Designing a minibinder against carbon monoxide dehydrogenase

A phenylalanine projects from a helix of the target, a protein from bacterial carbon monoxide dehydrogenase. Around it lie leucines, an arginine and neighboring loops, forming a largely nonpolar site that a 69-residue minibinder faces with two helices. All structures here are computed, and every verdict on binding comes from a prediction rather than a measurement.

Target sequence: MRVDGTFSFNANPEKVWDVLLDPEALKACIPGCQSMTLTGENTYVITLTVGIAQFKGTYDGNVSIQDAQRPDHYEIHVDGKGRPGWVRGVGKIKLVDSGNSTTTVEVEGDATIGGPVFSIGSRFVPPAAKLLMGQFFNAMKKRVEGSAS

Starting binder: RRRRRRGRRERRAMRARLRNQLSNIQIALELARIAREQGDDDMAREFLREAAEEGRKFRRSLVEFLDDD

Predicted starting complex, target first:
């Protein structure tokens, strides 16, 4: 499953990078995130709740940030499971300096999902993932642009 | 024998279709709500349209299932 997106921030790439990779910002901006705990080098255990119809449930997972080169790009590797099913994926994130203190964040995501609940309504999973990604980046945008310097 | 097994398998498939169609309605409605919360009215309308279409399919499937009595 492919999940792609582009998001514009009114900040320079270094500021956008530092907020996107800040664990407190991640915890605040990931929809339904209940906890996020550092367990190793750029590795976190997270718990989140999803409220979308039959996908509703608590999920526990691992998040790993890899191939990071500040402020240019990084990969985020996710592995999660809950009662409704499981997910595993890789997101490739690239920050492009668009001038005028504006950054474009390009996301190329590839994920696999499984489990009995996800087999029902699976055609909605890609658009649901895109909406949740939009929620995340909208929250991040507010956090980045609401920071007073 | 074989006819009963095909009838039972066919009824099981009809119930699964109804369950899937109902789930699709619920998912589409929740996605419409989320899209509206993000200010994406076009996407919200598209999900509502999908929910309505699935609702029509559900009604047709339900009538077919009930007529199997």
């Amino acid at each position: 499953m492919r999940v792609d997106g582009t998001f514009s921030f009114n900040a320079n790439p270094e500021k956008v990078w530092d907020v996107l990779l800040d664990p407190e910002a991640l915890k605040a901006c990931i929809p339904g995130c209940q906890s996020m705990t550092l367990t190793g080098e750029n590795t976190y255990v997270i718990t989140l709740t999803v409220g979308i119809a039959q996908f509703k449930g608590t999920y526990d997972g691992n998040v790993s940030i890899q191939d990071a080169q500040r402020p240019d790009h990084y990969e985020i590797h996710v592995d999660g499971k809950g009662r409704p099913g499981w997910v595993r994926g890789v997101g490739k994130i690239k920050l492009v300096d668009s001038g005028n203190s504006t950054t474009t964040v390009e996301v190329e995501g590839d994920a696999t999902i499984g489990g009995p609940v996800f087999s029902i309504g699976s055609r909605f999973v890609p658009p649901a993932a895109k909406l949740l990604m939009g929620q995340f980046f909208n929250a991040m945008k507010k956090r980045v642009e609401g920071s007073a310097s | 024998r074989r006819r009963r097994r095909r009838g039972r398998r066919e009824r099981r498939a009809m119930r699964a279709r109804l369950r899937n169609q109902l789930s699709n309605i619920q998912i589409a409605l929740e996605l419409a709500r989320i899209a509206r919360e993000q200010g994406d009215d076009d996407m919200a309308r598209e999900f509502l349209r999908e929910a309505a279409e699935e609702g029509r399919k559900f009604r047709r499937s339900l009538v077919e299932f009930l007529d199997d009595d």

In the starting model, the binder's first helix lays I27, L31 and I34 across the target's I52–F55 loop, F124 and L131. Its second helix adds M43 and F47, along with E50 and E54, which form salt bridges to target R123. Every substitution is made in the binder, and each design is compared with the working design, the best one so far.

Design 1. I34V leaves predicted binding about the same. In the first helix, I34 rests against target I52 and L131, while valine, one carbon smaller, keeps only L131. The contact with I52 appears dispensable here.

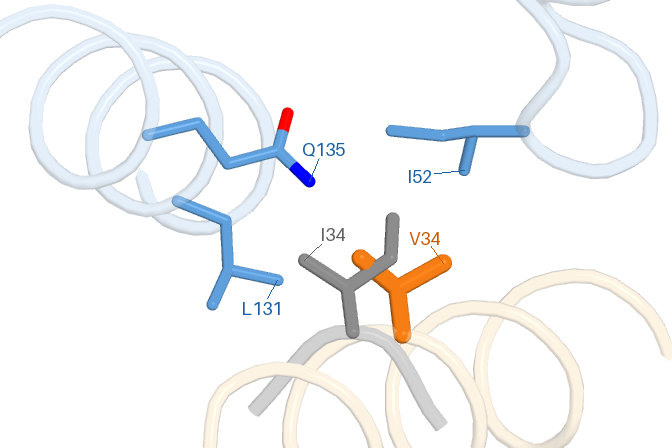
I34V beside target I52, L131 and Q135, with the old side chain gray, the new one orange and target residues blue. Each close-up shows one of several predicted models, with close polar atoms joined by dashes; only those that persist from model to model count as bonds in the text.

Design 2. N24Q with A35V is predicted to weaken binding. Both sit in the first helix, where N24 lies against target F124 and A35 only grazes L131. Each side chain grows, so crowding is plausible, but the new complex is too uncertain to show contacts or to implicate either substitution.

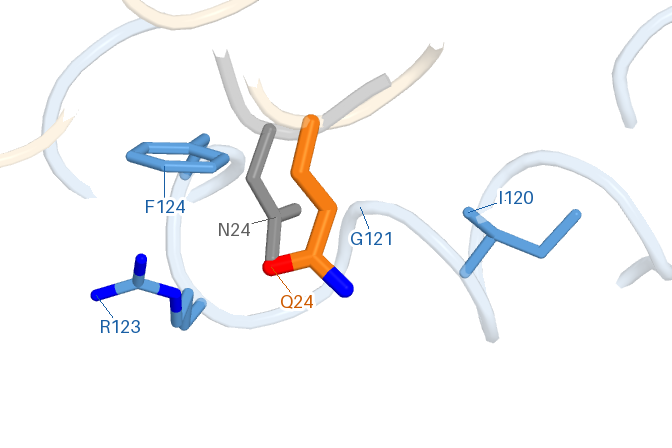
N24Q with target I120, G121, R123 and F124.

Design 3. A28V plus E54Y gives a poorer predicted binder. Binder A28 sits against target F124, where a branched valine may not fit, and tyrosine cannot replace the charge that pairs E54 with target R123. Either could matter, and no reliable placement of the binder emerges to distinguish them.

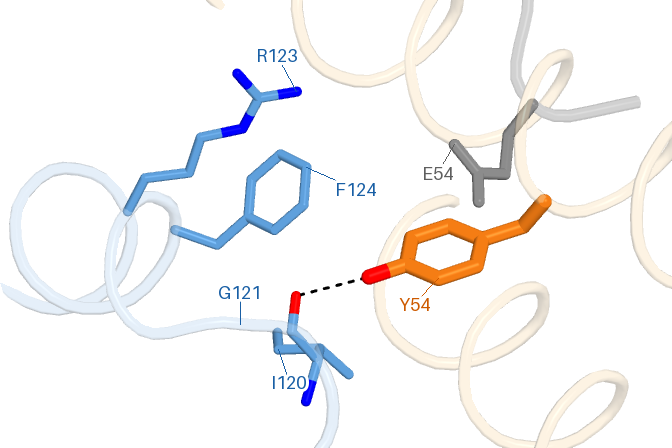
E54Y with target I120, G121, R123 and F124.

Design 4. Together, E30L and F47Y are predicted to diminish binding sharply. Binder E30 lies against A53 in the target loop, and F47 against P127 and L131. Leucine removes a polar group beside the loop, while tyrosine brings a hydroxyl to a nonpolar patch. Both could be costly, although the modelled complex is too doubtful to confirm either explanation.

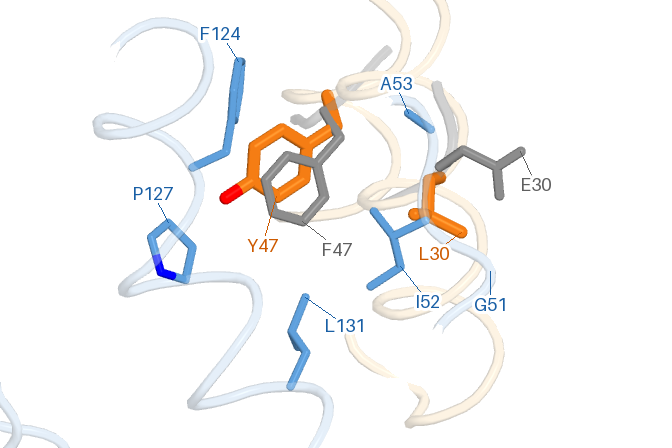
E30L and F47Y with target G51, I52, A53, F124, P127 and L131.

Design 5. On its own, I27Y makes a poorer predicted binder. I27 nestles among target Q54, F55, G121 and F124, where the loops meet the helix. The tyrosine cannot be placed with confidence, but its large ring probably overfills a space suited to a compact aliphatic side chain.

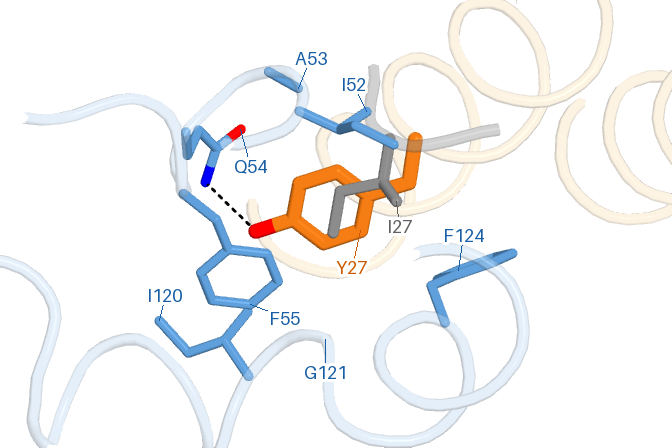
I27Y with target Q54, F55, G121 and F124.

Design 6. E30Q makes little difference to predicted binding. Glutamine keeps the glutamate's contact with target A53, adds one with I52 and forms a hydrogen bond to the A53 backbone. A new hydrogen bond need not pay off, since polar groups give up bonds to water to form it.

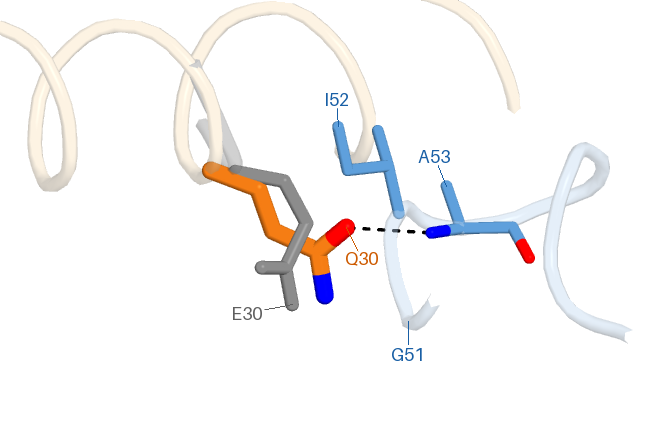
E30Q beside target G51, I52 and A53.

Design 7. With E37R, predicted binding is essentially unchanged. Neither side chain at this first-helix position makes lasting contact with the target, which probably explains why even a charge reversal is tolerated.

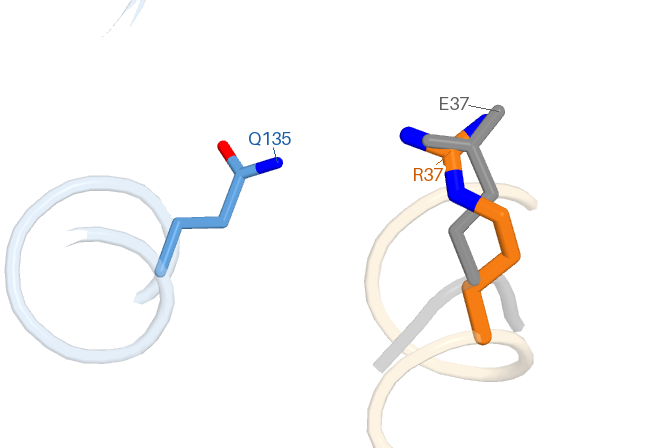
E37R with target Q135.

Design 8. S23E is neither a better nor a poorer predicted binder. Serine skims target Q54 and I120, whereas the longer glutamate settles against Q54. Nearby, binder I27 gains contact with target A53 as E30 loses it, so the packing shifts without evident benefit. The starting sequence is still the working design.

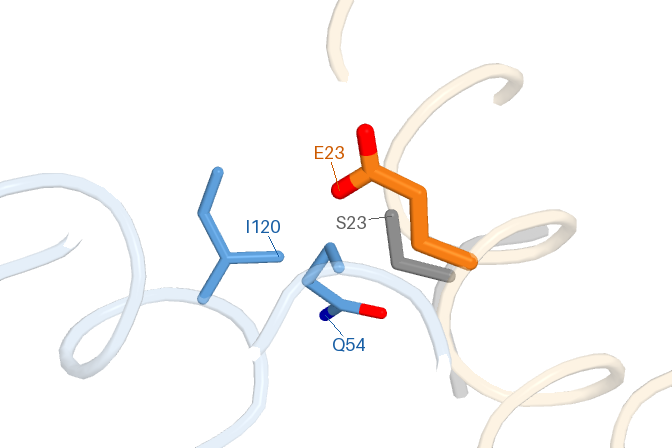
S23E with target Q54 and I120.

Design 9. E30D is predicted to strengthen binding. Where glutamate leans on target A53, aspartate lies against I52 and forms a hydrogen bond to the A53 backbone. Binder I27 also gains contact with A53, and Q38 with L131. Glutamine bonds to the same backbone without benefit, so the advantage may come from the shorter side chain letting the helix seat more snugly. E30D enters the working design.

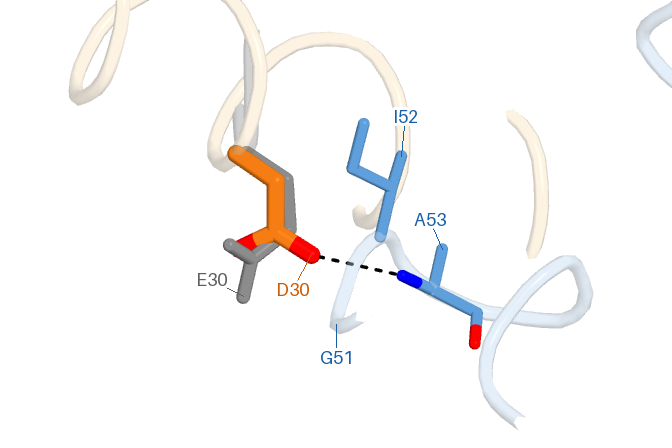
E30D beside target G51, I52 and A53.

Design 10. Combining S23A and I34M yields a better predicted binder. Like serine, A23 only brushes target Q54 and I120. M34 keeps the isoleucine's contacts with I52 and L131 and extends to L132. Binder Q38 shifts its packing from L131 and Q135 to G134, and A35 loses touch with L131. Methionine's longer nonpolar reach could explain the gain, but so could alanine's preference for helices, and neither is tested alone. Both are carried forward.

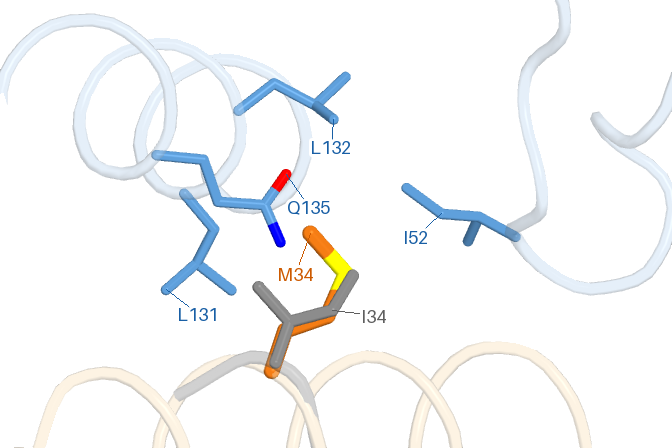
I34M with target I52, L131, L132 and Q135.

Design 11. Q26D with F47M is predicted to boost binding. In the first helix, position 26 stays at the fringe of target A53. In the second, F47 by now rests on target F124 and P127, and methionine keeps both contacts. Elsewhere, binder A23 settles on Q54, A35 returns to L131 and M43 reaches P127. A flexible methionine may let its neighbors fit better than a rigid ring does, though Q26D could contribute too. The working design takes both substitutions.

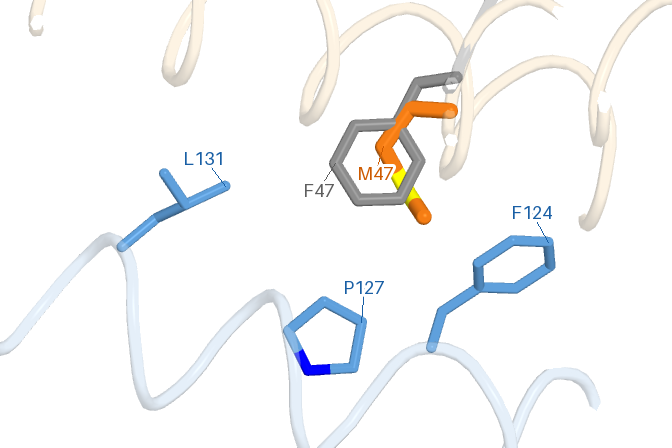
F47M with target F124, P127 and L131.

Design 12. N20D and N24L together leave predicted binding roughly level. In the first helix, position 20 stays against target I120. N24 in the working design forms a hydrogen bond to the target G121 backbone and lies on F124. Leucine gives up that bond but keeps the contact with the ring.

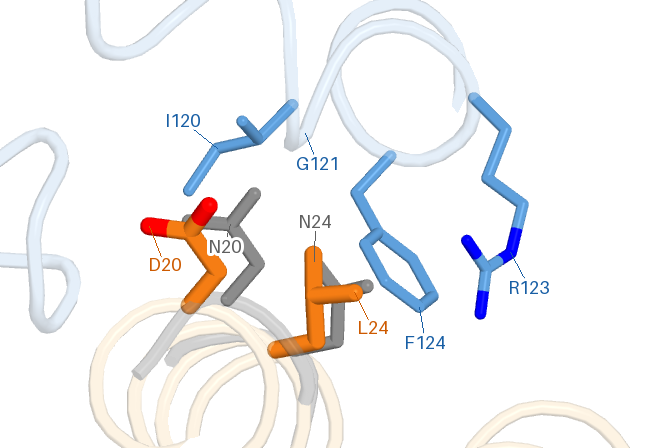
N20D and N24L with target I120, G121, R123 and F124.

Design 13. L22A has no appreciable effect on predicted binding. Although it belongs to the first helix, position 22 has no sustained target contact with either side chain, so trimming it appears to cost the interface nothing.

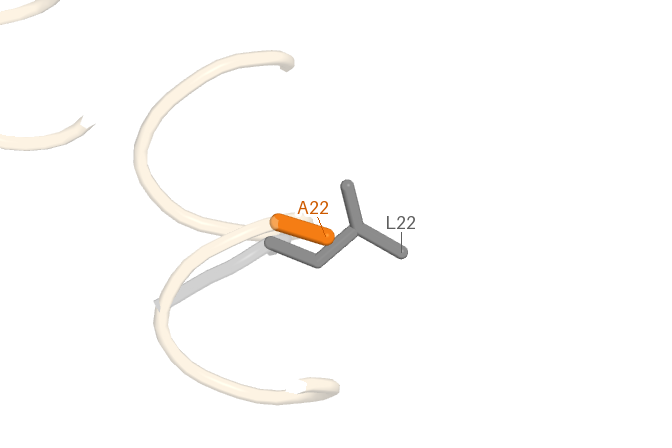
L22A, with no target residue near enough to be drawn.

Design 14. Pairing N20D with D69Q gives a comparable predicted binder. Aspartate at position 20 touches target I120 just as asparagine does. Position 69, the binder's last residue, does not engage the target before or after.

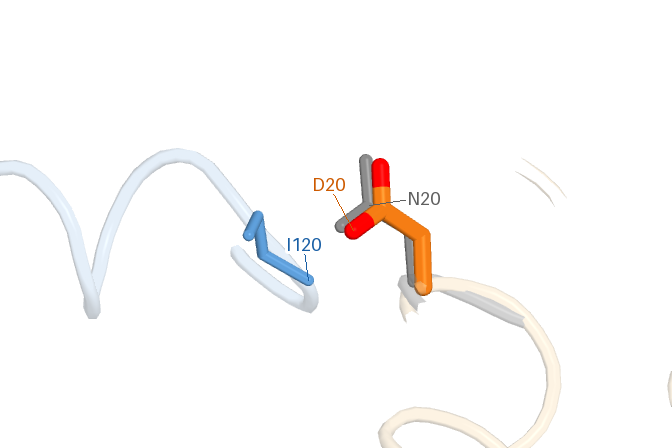
N20D beside target I120.

Design 15. N20D alone also leaves predicted binding about where it is. Asparagine and aspartate have nearly the same shape and both meet target I120, suggesting that this contact is indifferent to the added charge.

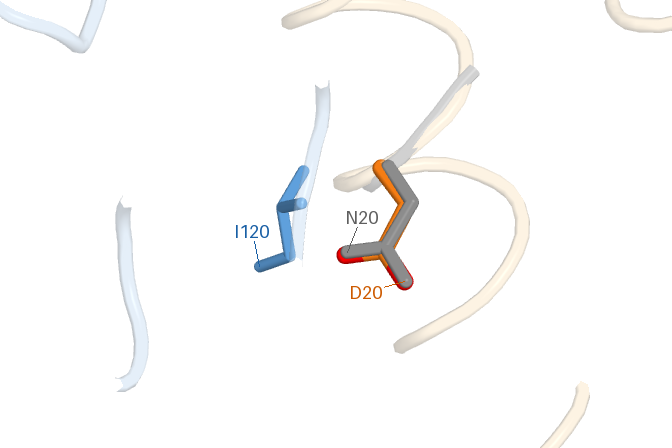
N20D and target I120.

Design 16. N24L by itself brings no clear change in predicted binding. Leucine loses the hydrogen bond to target G121, stays on F124 and adds contact with I120. The extra nonpolar packing may offset the lost bond.

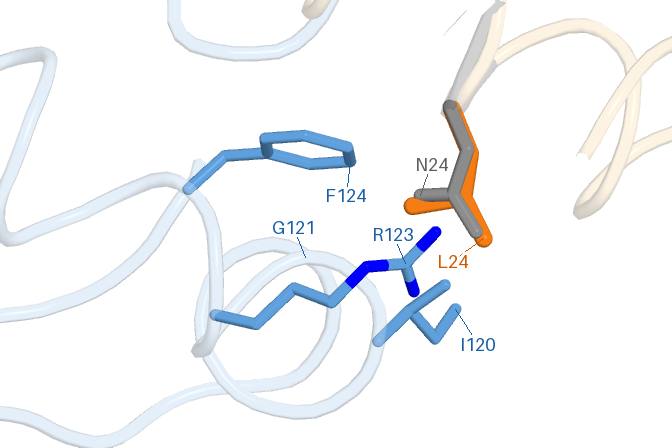
N24L with target I120, G121, R123 and F124.

The best overall is design 11, which carries S23A, Q26D, E30D, I34M and F47M. It is a far better predicted binder than the starting sequence, and its interface is modelled with confidence.

Final binder: RRRRRRGRRERRAMRARLRNQLANIDIALDLARMAREQGDDDMAREMLREAAEEGRKFRRSLVEFLDDD

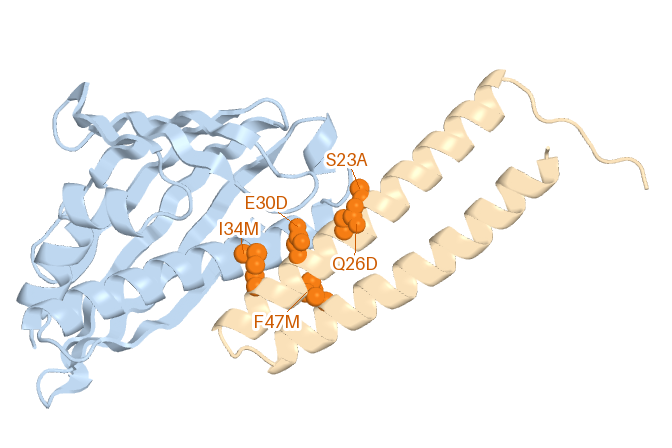
The final complex, with the target pale blue, the binder pale orange and side chains that differ from the start as orange spheres.

For this target, the predictions favor a closely fitted nonpolar core with polar contacts around it. Binder I27, A28 and L31 gather around target F124, with I27 also meeting the A53–F55 loop and L31 reaching I52, P127, A128 and L131. Flexible methionines at binder positions 34 and 47 cover I52, L131 and L132 on one side and F124 and P127 on the other, although each arrives with a second substitution that may share the credit.

At the rim, the predictions favor a short aspartate at binder position 30, bonded to the target A53 backbone. The best model also retains the hydrogen bond from Q38 to the L131 backbone and the salt bridges from E50 and E54 to R123. Position 24 accepts asparagine or leucine, and positions 20, 22, 37 and 69 tolerate the changes tried.

The clearest thing to avoid is a bulky ring such as tyrosine at position 27. The pairs N24Q with A35V, A28V with E54Y and especially E30L with F47Y are also predicted to weaken binding, though which member of each is responsible remains unknown.